# Substitutions in a minibinder against a peptidase

The target is a peptidase.

Target sequence: MELKIDRGLKSYEVTDADGTPLGTIYINPADVGIVARLEEAGNAIQKLADGLTDDAQISDVVDADQAIKAQVDYIFGSKASDVFFKGISALALLPDGTMVFEKVLQAIVPIIQDAVGDAVKACQKRVQTRTAAYADKTKGLAPGQKA

Starting binder sequence: MSEREREVERALERALREFEEEVERLRRAIEEAGSPGERLRYILLLAIVIIGFPERLKRIIDASR

A model of the two together, with the target as the first chain:
């Protein structure tokens, strides 16, 4: 027996620049912990950064990739990194010289802002216009990757 | 538009400018890094800056209420 409870989850379909579906992300708009998890994610990545030395090894690169992906998963409370990265390294270079994680994390910003409340929405359009202009300047992922 | 709304808009614009400048500085630092470890450290700092931006914006909005 399966019990489904529709709690008004917001869903976001993620595609690559060619329109190929990568998967669906779900966010609970009543998730009061998501902002705290954003802070914790930043702290976790900072601890990794603090432990690096100038002679970083290939294993440190692997650790950085996994740390970024783990924090995306932590923020969303799911395996969201499987959808966003589809097995590609977070540190992989795109043709415009930026890294995959830059595009992914920038796409996540408006999704989080949309999920956390209406007051943010009133200002969100102006901020995202400026954020989108930044992304266009780097000429990475297509604008259609927004939520 | 009220004074509060103008103040919030100016704070958000300032936060966006600071964010863009910090991202650009970190990208330059990544390109100019003198060692693999220094480069990787700047990469992780860039990720932190981007992750932290939604919280910074939310704090500005919440402070206006």
């Amino acid at each position: 027996m399966e019990l489904k409870i529709d709690r008004g989850l917001k869903s976001y379909e993620v595609t690559d620049a060619d329109g190929t579906p990568l998967g669906t992300i779900y966010i609970n708009p009543a998730d009061v912990g998501i902002v705290a998890r954003l802070e914790e994610a930043g702290n976790a990545i900072q601890k990794l950064a603090d432990g690096l030395t100038d002679d970083a090894q290939i294993s440190d690169v692997v650790d950085a990739d996994q740390a970024i992906k783990a924090q995306v998963d932590y923020i969303f409370g799911s395996k969201a990194s499987d959808v966003f990265f589809k097995g590609i390294s977070a540190l992989a270079l795109l043709p415009d010289g930026t890294m995959v994680f830059e595009k992914v994390l920038q796409a996540i910003v408006p999704i989080i802002q949309d999920a956390v409340g209406d007051a943010v929405k009133a200002c969100q359009k102006r901020v995202q216009t400026r954020t989108a202009a930044y992304a266009d300047k780097t000429k990475g992922l297509a604008p259609g990757q927004k939520a | 538009m009220s004074e509060r709304e103008r103040e919030v808009e100016r704070a958000l614009e300032r936060a966006l400018r600071e964010f863009e400048e910090e991202v650009e500085r970190l990208r330059r630092a990544i390109e100019e890094a003198g060692s693999p470890g220094e480069r990787l450290r700047y990469i992780l700092l860039l990720a932190i800056v981007i992750i932290g931006f939604p919280e910074r914006l939310k704090r500005i909005i919440d402070a206006s209420r």

All structures and binding changes described here come from computational prediction, and none is measured.

## The central face of helix 2

The first candidate carries Glu20→Tyr and Ile50→His, and it is predicted to bind better than the starting design. On binder helix 2, Ile50 lies against target Leu105 and Gln106. Histidine keeps both partners and adds target Glu102, so a polar ring may suit this partly polar patch. On binder helix 1, Glu20 only grazes target Tyr134, and Tyr20 has no consistent partner in this model. The binder also shifts on the target, and neither substitution can be credited alone. Both are carried forward in the current lead.

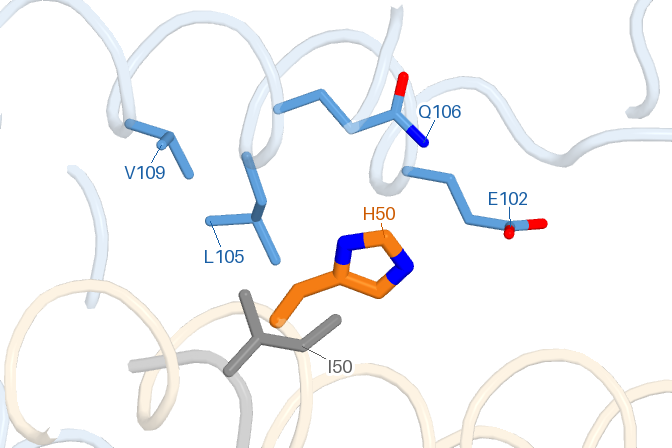
Ile50→His beside target Glu102, Leu105, Gln106 and Val109, with the old side chain in gray, the new one in orange and target residues in blue. Dashes in these pictures mark polar contacts in a single prediction; a bond that most other predictions lack is treated as absent in the text.

With Arg41→Met and Ile51→Ala, the binder is expected to bind far less tightly than the current lead. Binder Arg41 rests on target Ala49 and hydrogen-bonds to the backbone of target Leu52, while binder Ile51 meets target Leu38 and Leu105. The candidate cannot be placed reliably, so its contacts are unknown. Methionine cannot donate that hydrogen bond and alanine offers little nonpolar surface, so either loss could be responsible.

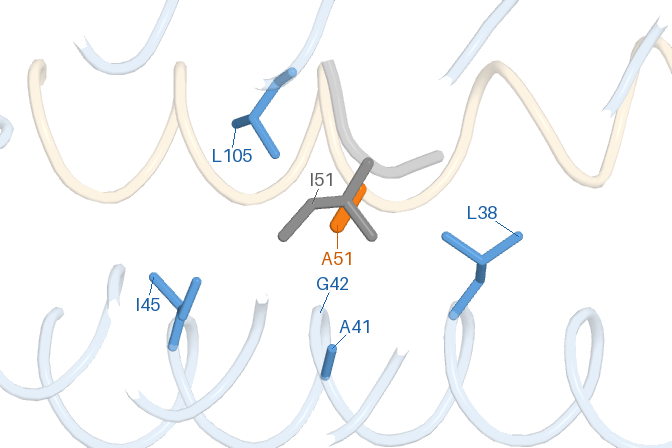
Ile51→Ala, overlaid on the earlier design's pose, near target Leu38, Ala41, Ile45 and Leu105.

Owing to Leu44→Phe, the modelled complex weakens sharply relative to the current lead. Binder Leu44 sits among target Ile45, Leu48, Ala49 and Ala64, and no dependable binding arrangement emerges with phenylalanine. Since both side chains are hydrophobic, the likely problem is shape: a rigid aromatic ring may not fit the space that leucine fills.

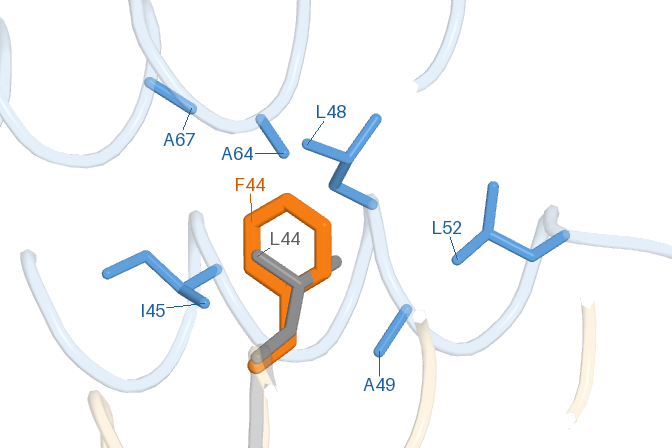
Leu44→Phe, overlaid on the earlier design's pose, among target Ile45, Leu48, Ala49 and Ala64.

When Ser35→Arg and Leu44→Phe enter the binder together, predicted affinity falls far below that of the current lead. Ser35, in the loop between the binder's helices, touches target Asp54, and binder Leu44 occupies the hydrophobic pocket just described. The candidate's placement is again uncertain. Phenylalanine alone is enough for a large loss, so the result shows only that Arg35 does not rescue it.

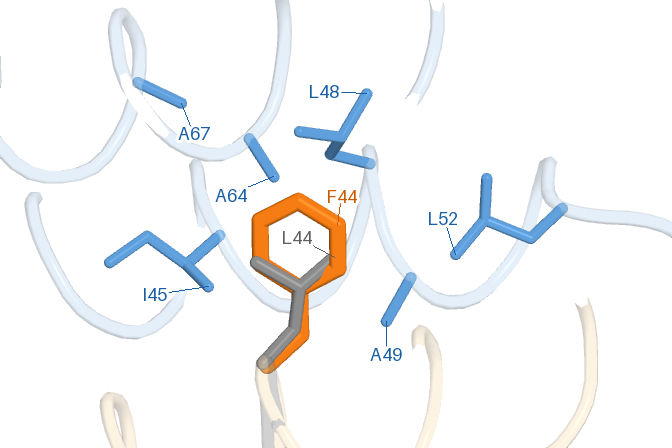
Leu44→Phe in the double substitution, overlaid on the earlier design's pose, with target Ile45, Leu48, Leu52 and Ala64.

## The surfaces around target Ile45, Glu102 and Leu105

With Arg27→Tyr and Leu46→Val in place, computed binding is about the same as for the current lead. On binder helix 1, Arg27 forms a salt bridge with target Glu102, whereas tyrosine hydrogen-bonds to that residue and lies against it. On helix 2, Val46 retains leucine's contacts with target Phe101 and Glu102. Keeping the same partners plausibly explains the tie, and the pair is not adopted.

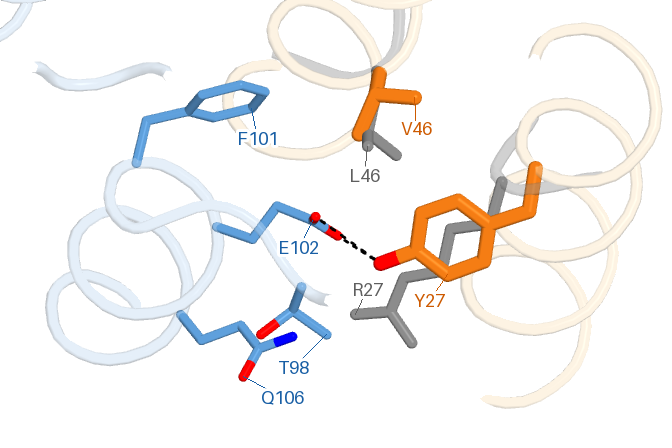
Arg27→Tyr and Leu46→Val with target Thr98, Phe101, Glu102 and Gln106.

According to the prediction, Ile51→Leu makes the binder no better or worse than the current lead at holding the target. This helix 2 side chain stays on target Leu105 and exchanges target Leu38 for Ala41. The site appears to accept either branching pattern in a hydrophobic residue of this size. The current lead keeps Ile51.

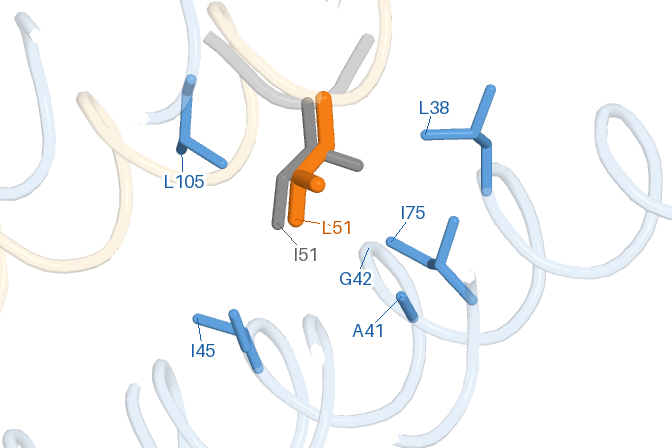
Ile51→Leu among target Leu38, Ala41, Ile45 and Leu105.

Set against the current lead, Ile48→Val gives better predicted binding. Valine is one carbon smaller but touches the same target residues, Ile45 and Gln46. The differences lie elsewhere on helix 2: binder Leu45 reaches target Ala49 and binder Ile51 reaches target Gly42, while binder Pro54 leaves target Ile112. Less bulk at position 48 may let the helix settle closer to the target. This candidate becomes the current lead.

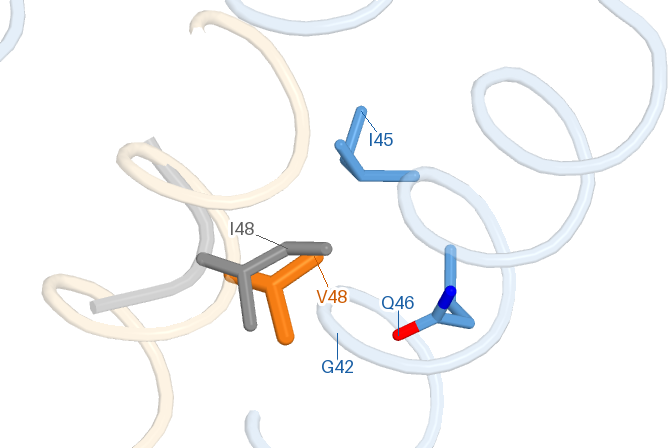
Ile48→Val facing target Gly42, Ile45 and Gln46.

With Leu46→Met and His50→Leu, the binder is expected to bind less tightly than the current lead. Binder Met46 keeps target Phe101 but loses Glu102. Binder His50 at this stage hydrogen-bonds to target Glu102 and also contacts Leu105 and Gln106. Leucine gives up the hydrogen bond and Gln106, lying on target Phe101, Glu102 and Leu105. Nearby, binder Ala47 gains target Ile45, and binder Ile51 loses target Gly42. A purely nonpolar residue at position 50 may match this patch less well, although this candidate does not separate the two substitutions. Neither is kept.

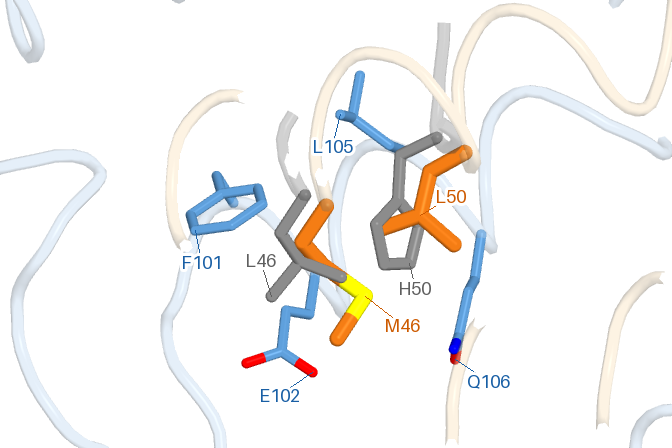
His50→Leu and Leu46→Met with target Phe101, Glu102, Leu105 and Gln106.

Owing to Pro54→Leu, the complex is predicted to strengthen over the current lead. Proline, within binder helix 2, contacts target Leu38 and Val109, and leucine extends this hydrophobic cluster to target Leu105 and Ile108. Leucine also restores a backbone amide hydrogen, so both fuller packing and a more regular helix may contribute. Farther along, binder Lys58 trades target Val116 for Ile34 and a hydrogen bond to the Pro29 backbone, and binder Ile61 gains target Ile112. Binder His50 loses its hydrogen bond to target Glu102 and its contact with Gln106, suggesting that neither is essential. Leu54 joins the current lead.

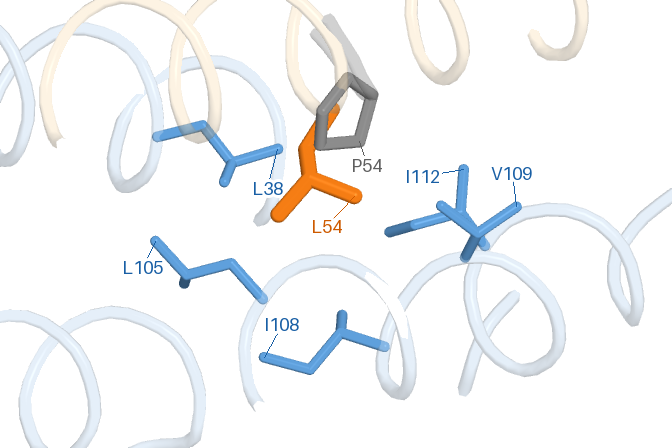
Pro54→Leu among target Leu38, Leu105, Ile108, Val109 and Ile112.

## The flanks and ends of the binder helices

When Leu45→Tyr is introduced into binder helix 2, predicted affinity holds at the level of the current lead. Leucine touches only target Ala49, while tyrosine adds target Gln46 and a hydrogen bond to Asp50. Binder Leu44 also gains target Ile68. On helix 1, however, binder Glu9 and Glu13 lose target Val127, and binder Leu12 loses target Gln124. The gains and losses may offset each other, and Leu45 stays.

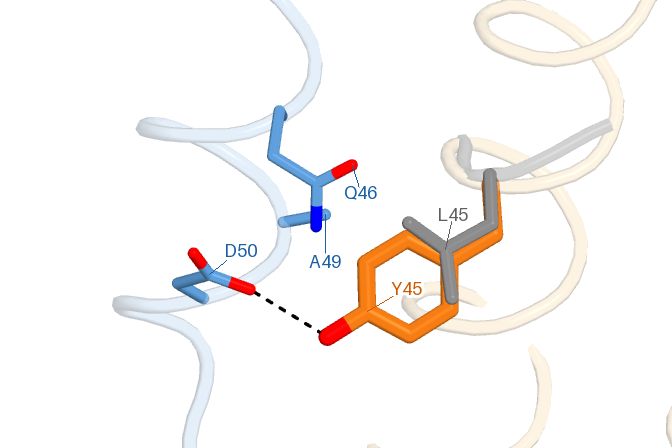
Leu45→Tyr beside target Gln46, Ala49 and Asp50.

With Pro36→Val in place, modelled binding roughly matches that of the current lead. At the start of binder helix 2, proline only brushes target Asp54 and Ala56, and valine brushes just Ala56. Binder Ser35 and Gly37 lose their hydrogen bonds to the backbone of target Asp54, which suggests that these peripheral bonds contribute little. The substitution is not retained.

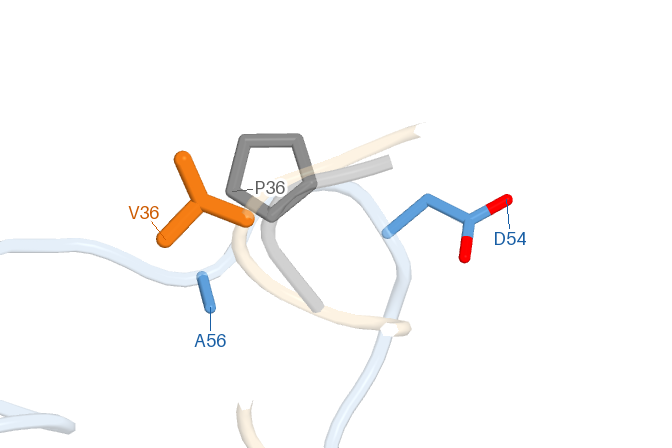
Pro36→Val near target Asp54 and Ala56.

In the prediction, Leu57→Ile leaves the binder holding the target about as well as the current lead does. This helix 2 residue remains on target Val109 and moves from target Ile112 to Gln113. The helix 1 contacts with target Gln124 and Val127 again drop away at no evident cost. Either isomer seems adequate here, and Leu57 remains.

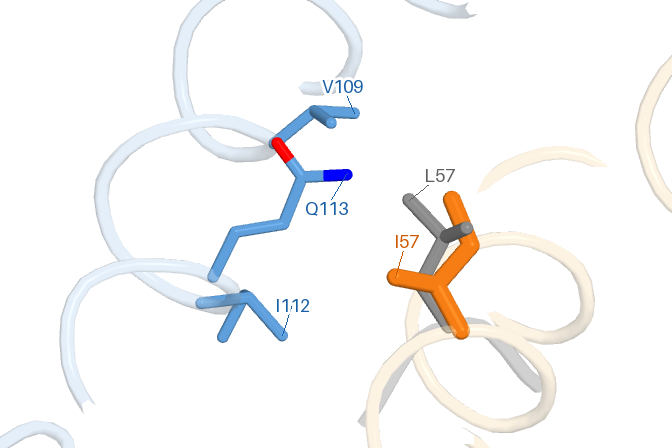
Leu57→Ile with target Val109, Ile112 and Gln113.

Compared with the current lead, Phe19→Leu is equivalent in predicted binding. Neither side chain at this helix 1 position touches the target consistently. Binder His50 regains its hydrogen bond to target Glu102, a further sign that this bond alone does not decide the outcome. Phe19 is kept.

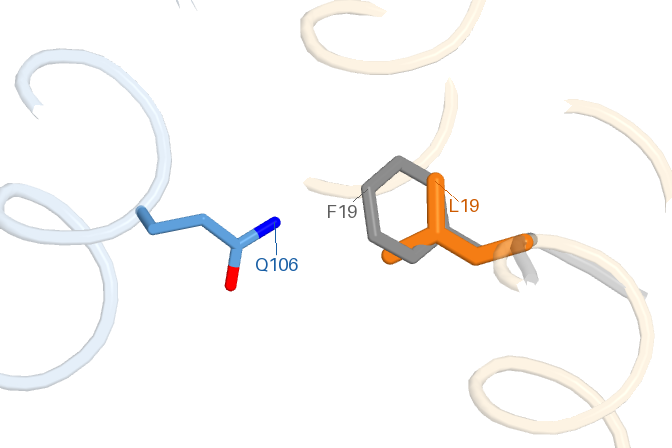
Phe19→Leu shown with target Gln106.

With Glu13→Thr, the binder is expected to bind about as tightly as the current lead. On binder helix 1, glutamate lies against target Val127 and forms a salt bridge with target Arg130, whereas threonine makes only a hydrogen bond to Arg130. A neutral polar group therefore appears sufficient, but it brings no advantage and is not adopted.

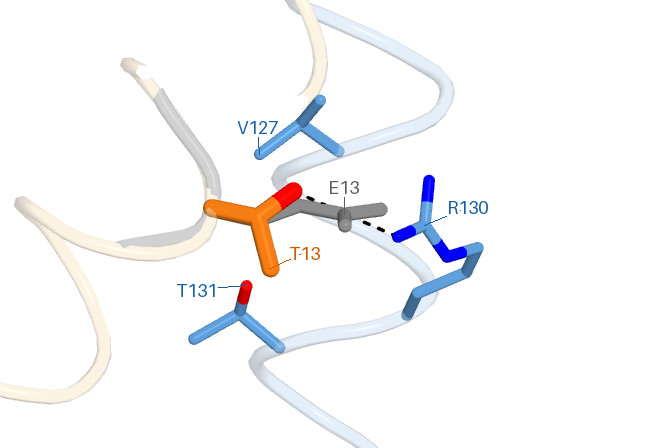
Glu13→Thr near target Val127, Arg130 and Thr131.

After Val48→Ala, the modelled complex stays about as strong as that of the current lead. Alanine keeps target Ile45 and loses Gln46, while binder Phe19 and His50 both pick up target Gln106. Alanine thus matches valine, which outperforms isoleucine, consistent with limited room at this point on helix 2. Val48 is retained.

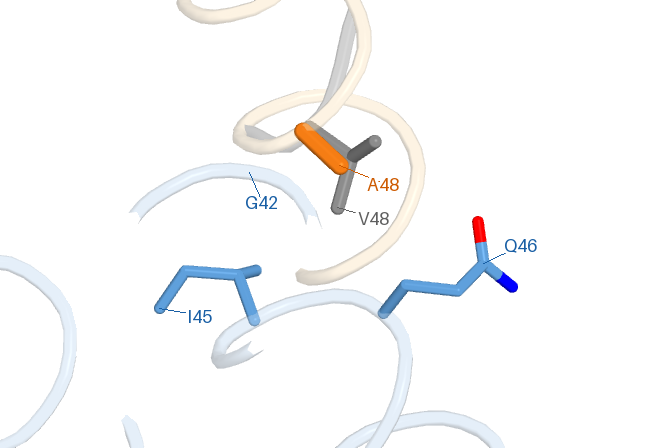
Val48→Ala facing target Gly42, Ile45 and Gln46.

When Leu46→Met is made on its own, predicted affinity is level with the current lead. Like leucine, methionine lies on target Phe101 and Glu102. Binder Ala47 gains target Ile45, while binder Glu9 loses target Val127 and its salt bridge with Arg130. The tie points to His50→Leu as the likelier cause of the earlier paired loss, although the binder has since acquired Leu54. Leu46 stays.

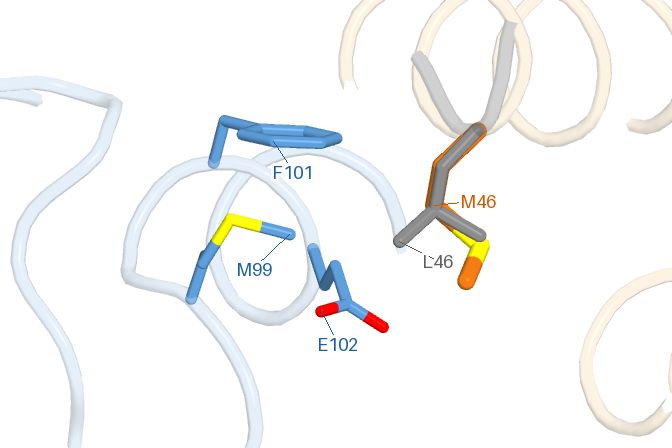
Leu46→Met beside target Met99, Phe101 and Glu102.

With Pro36→Ile and Asp62→Glu in place, computed binding is about the same as for the current lead. The two sites lie at opposite ends of binder helix 2. Proline skims target Asp54 and Ala56, isoleucine skims only Ala56, and binder Ser35 and Gly37 again release target Asp54. Binder Asp62 hardly reaches target Val32 and Val35, whereas the longer glutamate settles against Val32. These effects may be small or may cancel, and neither substitution is carried forward.

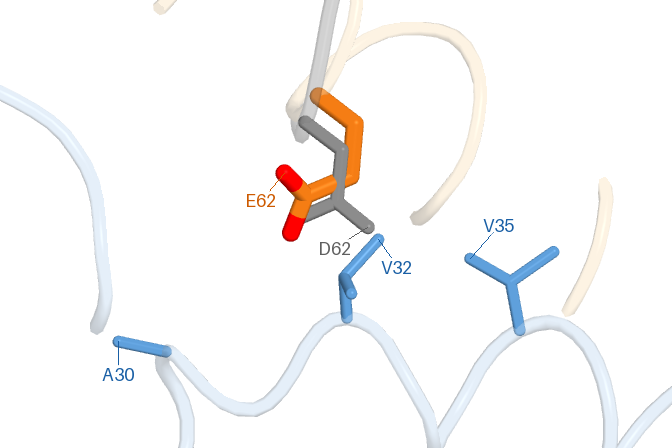
Asp62→Glu near target Ala30, Val32 and Val35.

## The interface as a whole

The best design carries Glu20→Tyr, Ile48→Val, Ile50→His and Pro54→Leu. It is predicted to bind far better than the starting design, and its interface is modelled with confidence.

Final binder sequence: MSEREREVERALERALREFYEEVERLRRAIEEAGSPGERLRYILLLAVVHIGFLERLKRIIDASR

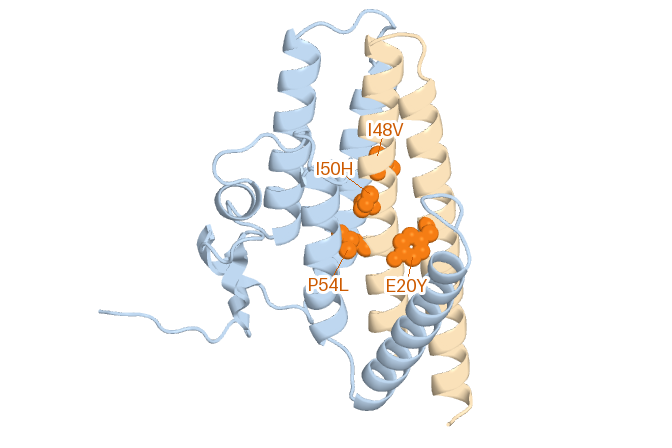
The whole final complex, with the target in pale blue, the binder in pale orange and the side chains that differ from the start as orange spheres.

The predictions favor a binder whose helix 2 presents a closely fitted, mostly aliphatic face, formed by Leu40, Ile43, Leu44, Ala47, Val48, Ile51 and Leu54. Binder position 44 suits leucine, position 48 a small residue such as valine or alanine, and position 51 isoleucine or leucine. At position 54, leucine is preferred to proline and reaches target Leu38, Leu105, Ile108 and Val109. Histidine appears preferable to an aliphatic residue at position 50, beside target Glu102, although that evidence comes only from paired substitutions.

The periphery is more permissive: the substitutions tried at binder positions 13, 19, 27, 36, 45, 46, 57 and 62 can be accommodated, but new hydrogen bonds there bring no predicted gain. The changes to avoid are phenylalanine at position 44 and the combined loss of the Arg41 hydrogen bond and the hydrophobic bulk of Ile51. Overall, the predictions favor matching side-chain size to each hydrophobic site along helix 2 over adding contacts at the rim.